Scientist: The target is gamma-glutamylaminecyclotransferase-like from Rhipicephalinae, possibly a single domain of it.

Target sequence: MRKCARRTSFDFAFVCQRRCLLVPAALAQDTHSVFVYGTLKIGESHHFFLEDPENGRATLLGNAETIDEWPLVVVPSSGIPYLIPAKGEGYRVMGEVYTVDDDMLAKLDEIESVPDRYYREELDVQLLDQPDDSEGPFKAWNYFATHYEEMLQLPYISNFTTN

Starting minibinder: DPNEEKAKKYLEEILEMIKNGASDKDIEKVLLKLVKVAIKSEKYVLFVKKYLNGLDSSEDSKKLMKTVYKFMFDYFKANGKKELKNLVF

Predicted starting complex, target first:
């Protein structure tokens, strides 16, 4: 059950009232923005991890693109995409941003085998479907390959899909 | 290769069980057989991954993929198979 909260609380002097039956009000410090570019995207093989309430909460914020250029490669033997921390190389990378709670962030770290296989670091992203968004770019967590030197000869792409 | 043939047989069996509405308990028994074959070698884990990623977009195929990947993740985690986990996920 992935449900959502609509209005979680009112903080006024006389009465504080909670109307969330299944999802308590999100704590701002417990809500993280995460940019996903690979198998966790909608329509990809591992997206189900984000939908499973046993893992925590994840809410799609929207389609997004990195502000900076990064190499995104696909390792042929595994089909796994990796973002390489070589800023200014490659392309602006397309993906999705989710807001997640602490439980889901810890689960994502587990899925990505942090810190051995990937490490988590913030990068600048921009939502694509909000042309009137005056706030501009924002930082989101993302997973960079920890060991990438042998990947640098692979073709760089801007958008991972397994059509 | 007899292990690849076993894995393919189990994957086909699970798909048929999904199509026929078999219980989760019965499907889990075959999932366990599949995973015990796959963990014998990285080669077989990759064979299963290639099979799943090559499925069509039917609802039964999507359910097979989700069901097998979820079971594999939980099994590899519970049994300390970090290298095999990293190969798939």
């Amino acid at each position: 059950m992935r449900k959502c909260a609509r209005r979680t609380s009112f903080d006024f002097a006389f009465v504080c009232q909670r109307r969330c039956l299944l999802v308590p009000a999100a704590l701002a410090q417990d809500t993280h923005s995460v940019f996903v570019y690979g198998t966790l995207k909608i329509g990809e093989s591992h997206h189900f991890f984000l939908e499973d309430p046993e893992n925590g909460r994840a809410t799609l914020l929207g389609n997004a693109e990195t502000i900076d250029e990064w190499p995104l490669v696909v390792v042929p033997s595994s089909g796994i995409p990796y973002l390489i921390p070589a800023k200014g190389e490659g392309y602006r990378v397309m993906g999705e941003v989710y807001t997640v709670d602490d439980d889901m962030l810890a689960k994502l770290d587990e899925i990505e085998s942090v810190p051995d296989r990937y490490y988590r670091e913030e990068l600048d992203v921009q939502l694509l479907d909000q042309p009137d968004d005056s706030e501009g770019p924002f930082k989101a967590w993302n997973y960079f390959a920890t060991h990438y030197e042998e990947m640098l000869q692979l073709p760089y792409i801007s958008n991972f899909t397994t059509n | 290769d007899p292990n690849e043939e076993k894995a393919k047989k189990y994957l086909e069996e699970i798909l048929e069980m999904i199509k026929n509405g078999a219980s989760d308990k019965d499907i889990e028994k075959v999932l366990l057989k599949l995973v015990k074959v796959a963990i014998k070698s990285e080669k077989y884990v990759l064979f299963v991954k290639k099979y799943l990623n090559g499925l069509d977009s039917s609802e039964d195929s999507k359910k097979l993929m989700k069901t097998v990947y979820k079971f594999m993740f939980d099994y590899f985690k519970a049994n300390g198979k970090k290298e095999l986990k990293n190969l798939v996920f």

Colleague: Every structure and binding effect described here is predicted by computation, not measured.

Scientist: The first round makes the replacement K66F in the binder's fourth helix, where Lys66 rests against the target's Phe48. What happens?

Colleague: The variant is far less likely to bind, by the model, and has no reliable pose. Pairing two aromatic rings sounds reasonable, but lysine's charge or flexibility may matter more here. The starting design remains the template.

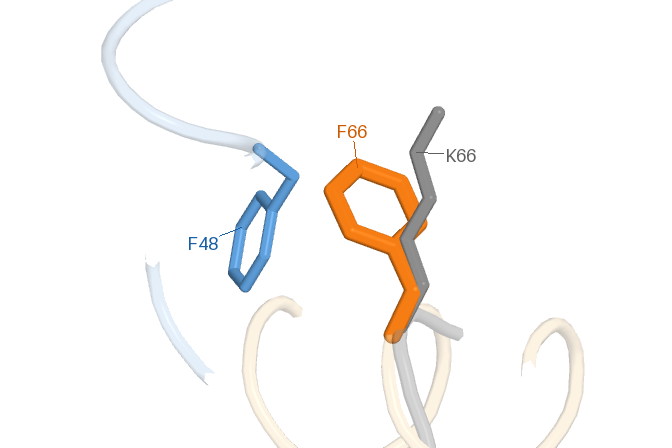
K66F laid onto the earlier pose beside target Phe48, with the old side chain gray, the new one orange and target residues blue. Here and below, any dashes link polar atoms that lie close in one sampled model; the text counts only contacts that most of the models share.

Scientist: What about K77R? In the same helix, Lys77 packs against and forms a salt bridge with the target's Glu110, close to the like charge of target Lys107.

Colleague: It outperforms the template in silico and takes its place. Arg77 keeps the salt bridge and still lies near Lys107. Its broader charged group may suit the glutamate, though no new contact accounts for the gain.

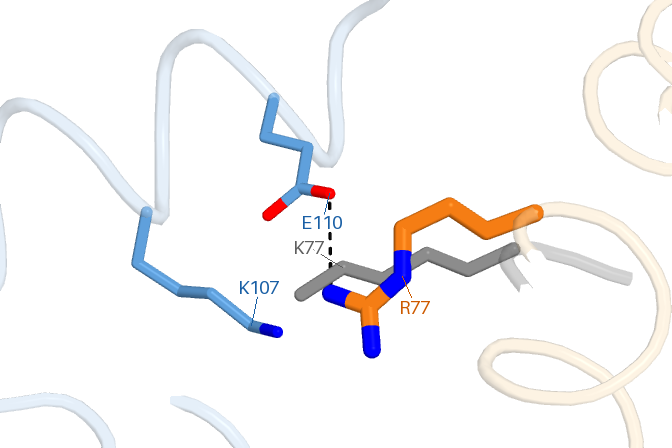
K77R with target Lys107 and Glu110.

Scientist: Next is V88A, in the fifth helix. Val88 hydrogen-bonds through its backbone to the target's His46.

Colleague: That underperforms badly in silico, with no dependable pose. Alanine has the same backbone groups, so the lost bulk is the likelier cause. Valine may help hold the binder's end in shape.

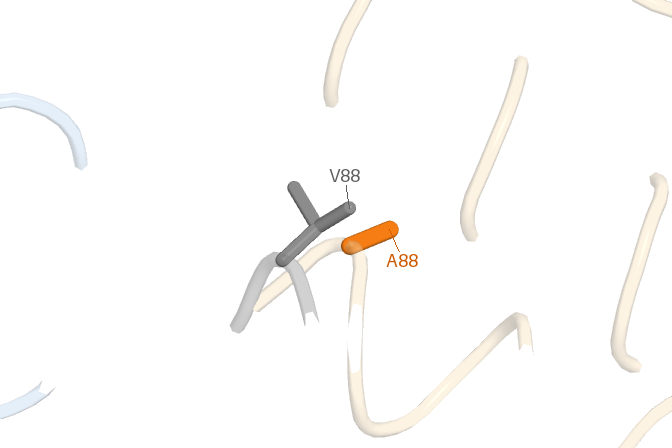
V88A, with no target residue near enough to be drawn.

Scientist: And F73Y? Phe73, on the fourth helix, lies against the target's Phe49, Lys107, Glu110 and Ile111.

Colleague: By the model, binding becomes much less likely, and the complex cannot be placed with confidence. Tyrosine adds only a hydroxyl, which suggests a snug, largely nonpolar site with no room or partner for it.

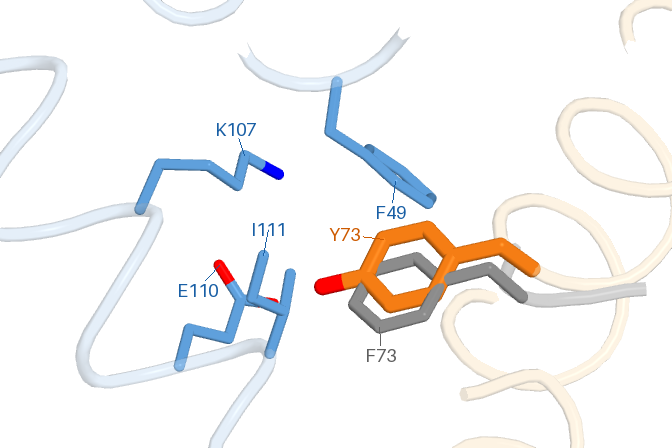
F73Y among target Phe49, Lys107, Glu110 and Ile111.

Scientist: How does F73L do, against those same four target residues?

Colleague: It underperforms by a wide margin in silico. Leu73 reaches target Phe49 and Ile111 but misses Lys107 and Glu110. Binder Tyr69 and Phe89 gain some packing, while Lys85 and Phe89 each lose a hydrogen bond. The site seems to need phenylalanine's full ring, so Phe73 stays.

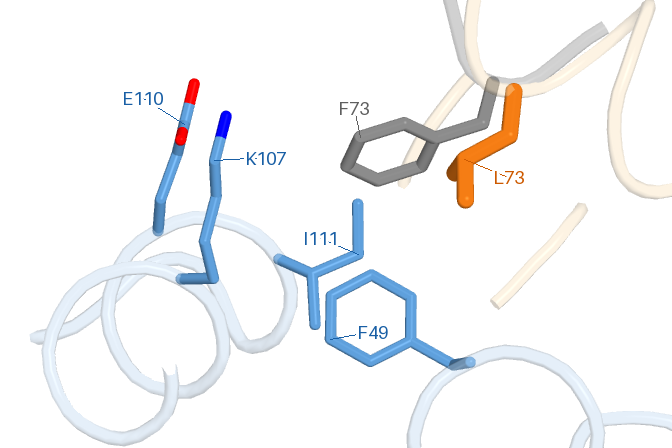
F73L among target Phe49, Lys107, Glu110 and Ile111.

Scientist: K66Y returns to the lysine lying on the target's Phe48. What is predicted?

Colleague: A design far less likely to bind, by the model, and without a trustworthy pose. A ring with a polar tip apparently substitutes for lysine no better than a plain ring does.

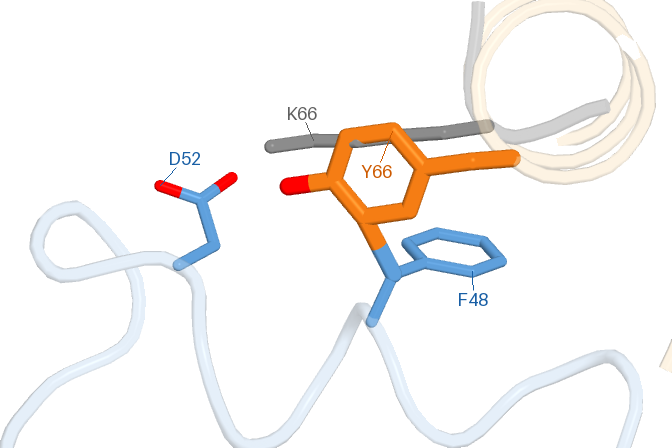
K66Y near target Phe48 and Asp52.

Scientist: Then Y69Q. Tyr69, also on the fourth helix, sits against the target's His46 and Phe48.

Colleague: In silico it underperforms heavily, and no convincing pose emerges. Glutamine is polar and flexible, so it probably cannot supply the broad, flat surface that tyrosine offers those two rings.

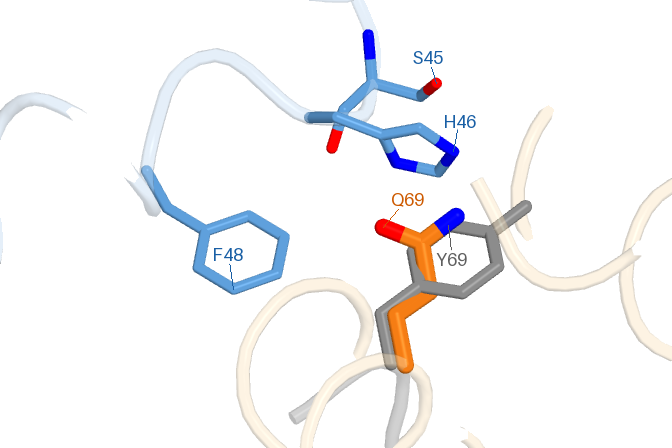
Y69Q laid onto the earlier pose, with target Ser45, His46 and Phe48.

Scientist: What does K85Y do? Lys85, on the fifth helix, hydrogen-bonds to the target's Ser113 and to the backbone of Glu110 and Ile111.

Colleague: This design is more likely to bind, by the model, and becomes the template, with Arg77 carried along. Tyr85 keeps only the bond to target Ile111, and binder Asn86 loses hydrogen bonds to Ser113 and Arg117. Meanwhile, binder Arg77 packs against Glu110 and moves clear of Lys107. A stiffer side chain and less charge repulsion may outweigh the lost bonds.

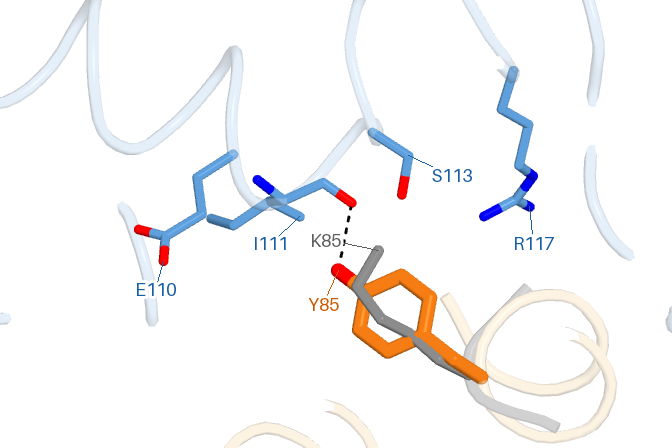
K85Y, the old binder laid onto the new pose, with target Glu110, Ile111, Ser113 and Arg117.

Scientist: Next door is N86D. Asn86 leans on the target's Arg117 and has a backbone hydrogen bond to it.

Colleague: It is about as likely to bind, by the model, so the template is unchanged. Asp86 still touches Arg117 and trades the hydrogen bond for a salt bridge. The exchange may simply be even, since charged groups give up favorable contact with water when they pair.

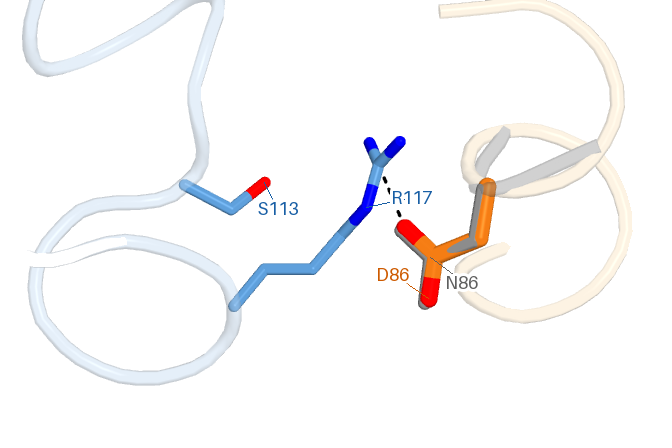
N86D with target Ser113 and Arg117.

Scientist: Now a combination, D24E+L32D+R77K+N86D. Asp24 and Leu32, in the second helix, have no steady contact with the target. Arg77 packs and pairs with target Glu110, and Asn86 meets Arg117 as before.

Colleague: Together they strongly outperform the template in silico, and all four carry forward. Glu24 and Asp32 make no lasting target contact either. The restored Lys77 hydrogen-bonds to the backbone of Glu110, and Asp86 forms its salt bridge with Arg117.

Scientist: Can any one replacement take the credit?

Colleague: No. N86D alone changed little, and arginine beat lysine at position 77 in an earlier setting. The second-helix replacements might act through the binder's fold or overall charge, but the contacts leave the size of the gain unexplained.

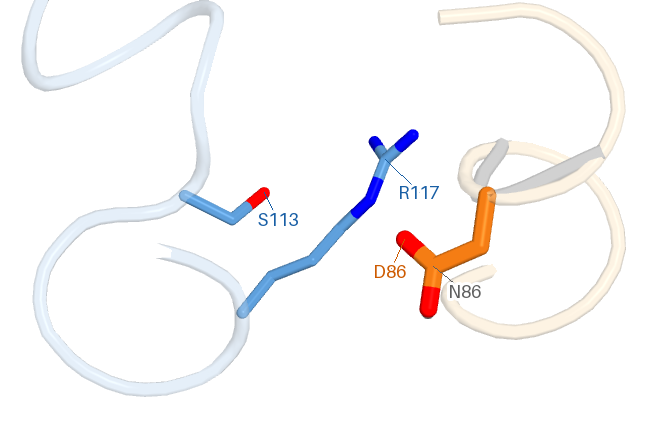
N86D, one of the combined replacements, with target Ser113 and Arg117.

Scientist: What about F89M? Phe89, in the loop that ends the binder, nestles against the target's His46 and Phe49.

Colleague: The model makes it much less likely to bind. Met89 touches both and adds target Ile111. Binder Lys77 and Lys82 gain salt bridges, but Lys77 loses its bond to the target backbone and Asp86 its bridge to Arg117. A rigid ring probably fits this aromatic patch better than a flexible chain.

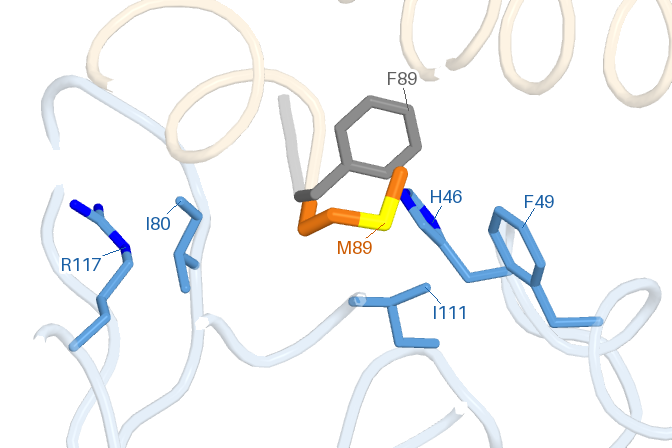
F89M with target His46, Phe49, Ile80, Ile111 and Arg117.

Scientist: Y69H puts a different ring where Tyr69 meets the target's His46 and Phe48. How does it fare?

Colleague: It underperforms sharply in silico. His69 keeps both contacts, touches target Ser45 and hydrogen-bonds to its backbone. However, binder Met65 loses Ser45, and Lys77 and Tyr85 lose their bonds to the target backbone. Taken with glutamine, this suggests the position needs a large, less polar ring.

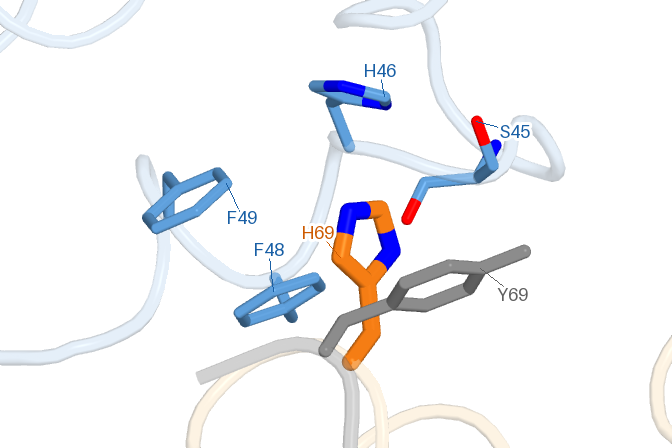
Y69H with target Ser45, His46, Phe48 and Phe49.

Scientist: And L87T? Leu87, in the fifth helix, only grazes the target's Ser78 and Ile80.

Colleague: That is less likely to bind, by the model. Thr87 grazes the same pair, but the hydrogen bonds from binder Lys77, Tyr85 and Val88 disappear, while Lys77 and Lys82 find other polar contacts. Leucine favors a helix more than threonine does, and may keep its neighbors aligned.

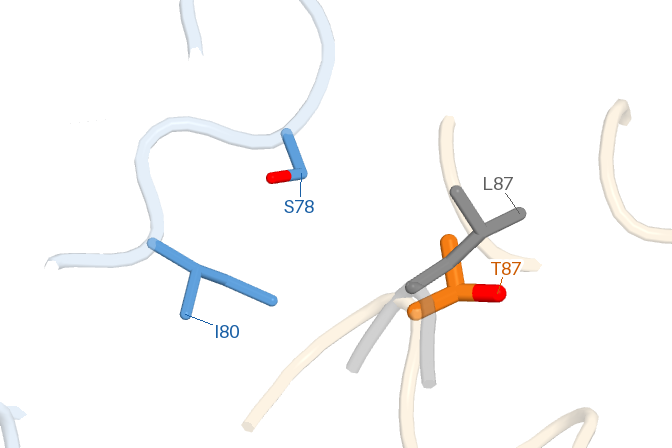
L87T near target Ser78 and Ile80.

Scientist: K49Y is on the third helix, where the binder's Lys49 hydrogen-bonds to the backbone of target Ser78.

Colleague: In silico, it underperforms the template by a long way. Tyr49 packs against target Ile80 and gives up the hydrogen bond. That stretch of backbone seems to prefer lysine's charged donor to extra nonpolar contact.

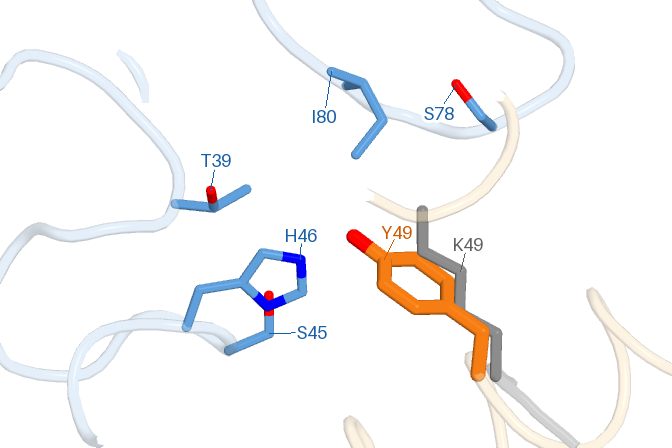
K49Y with target Ser45, His46, Ser78 and Ile80.

Scientist: Consider K49R+K66F+Y85F+L87T. On the target, Lys49 bonds to the backbone of Ser78, Lys66 lies on Phe48, Tyr85 bonds to the backbone of Ile111, and Leu87 brushes Ser78 and Ile80.

Colleague: The combination is far less likely to bind, by the model. The pose shifts, though Arg49, Phe66 and Thr87 retain their predecessors' contacts. Phe85, lacking the hydroxyl, has no steady partner, and binder Lys77 and Val88 lose hydrogen bonds. K66F and L87T each did harm alone, so this says little about K49R or Y85F individually.

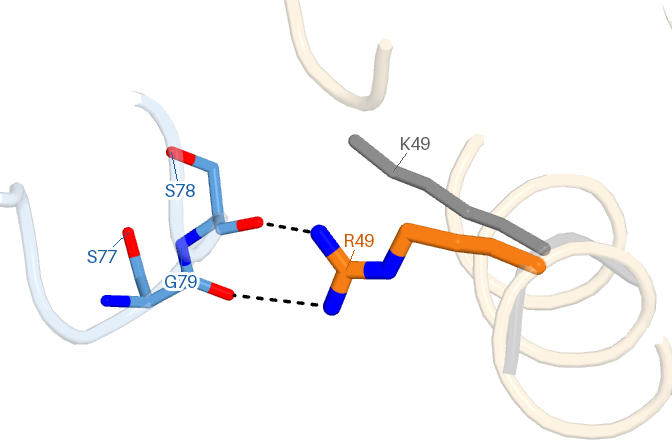
K49R from the combination, the old binder laid onto the new pose, with target Ser77, Ser78 and Gly79.

Scientist: K66L offers the target's Phe48 a nonaromatic side chain in place of Lys66. What follows?

Colleague: It greatly underperforms in silico, although Leu66 still packs against Phe48. The contacts don't explain that. All three substitutes tried here remove a positive charge, so attraction to the target's nearby Asp52 could matter, even without a direct salt bridge.

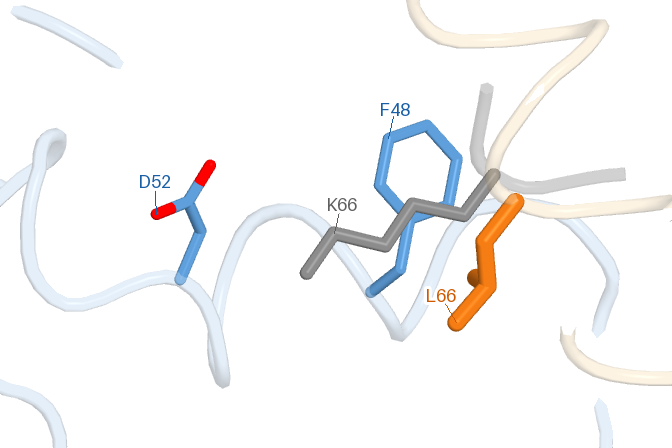
K66L near target Phe48 and Asp52.

Scientist: What about L87S, at the leucine that skims the target's Ser78 and Ile80?

Colleague: By the model, it is much less likely to bind. Ser87 skims the same residues, but binder Phe73 loses target Lys107 and Glu110, and Lys77 swaps its bond to the Glu110 backbone for a salt bridge. Serine costs more than threonine did, which fits the idea that nonpolar bulk here supports the binder's shape.

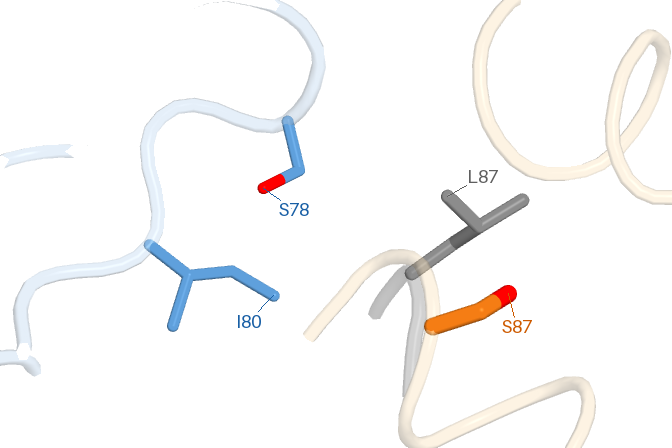
L87S near target Ser78 and Ile80.

Scientist: And D86F? Asp86 packs against the target's Arg117 and forms a salt bridge with it.

Colleague: It underperforms in silico. Phe86 lies against target Ser113 and Arg117 without the bridge, while binder Lys82 gains one with target Asp116. Since asparagine and aspartate did about equally well, this spot probably favors a small polar residue more than charge itself.

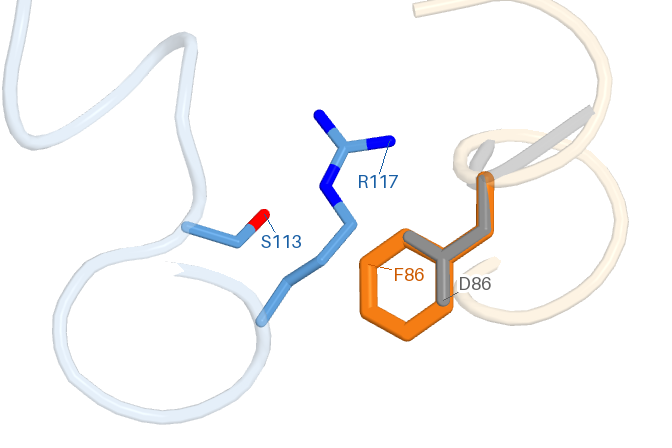
D86F with target Ser113 and Arg117.

Scientist: Which design comes out best overall?

Colleague: The template from the tenth round, which differs from the start by D24E+L32D+K85Y+N86D. It is far more likely to bind than the starting design, by the model, and its interface is predicted with confidence.

Its sequence is: DPNEEKAKKYLEEILEMIKNGASEKDIEKVLDKLVKVAIKSEKYVLFVKKYLNGLDSSEDSKKLMKTVYKFMFDYFKANGKKELYDLVF

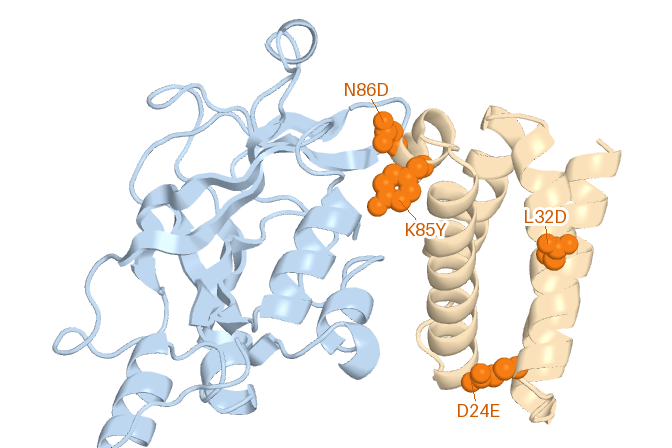
The whole final complex, with the target pale blue, the binder pale orange and side chains that differ from the start as orange spheres.

Scientist: So what does this target want from a binder?

Colleague: The predictions favor an aromatic core. The binder's Tyr69 covers target His46 and Phe48, its Phe73 lies against Phe49 and Ile111, and its Phe89 meets His46 and Phe49. Smaller, more polar or more flexible substitutes all fare poorly.

Around that core, they favor binder Lys49 donating to the Ser78 backbone, Lys66 beside Phe48, Tyr85 bonding to the Ile111 backbone, and a small polar residue at position 86 facing Arg117. Either lysine or arginine at binder position 77 can engage Glu110, depending on context. The binder's Met65 on Ser45 and Lys70 on Phe48 and Asp52 also belong to the interface, but are untested. Glu24 and Asp32 come with the best design, though their own effects are unknown.

The predictions argue against trading Lys49 or Lys66 for hydrophobic or aromatic residues, putting a bulky ring at position 86, and shrinking Leu87 or Val88, however little their side chains touch the target. An added contact is no assurance of better predicted binding when the surrounding ones are disturbed.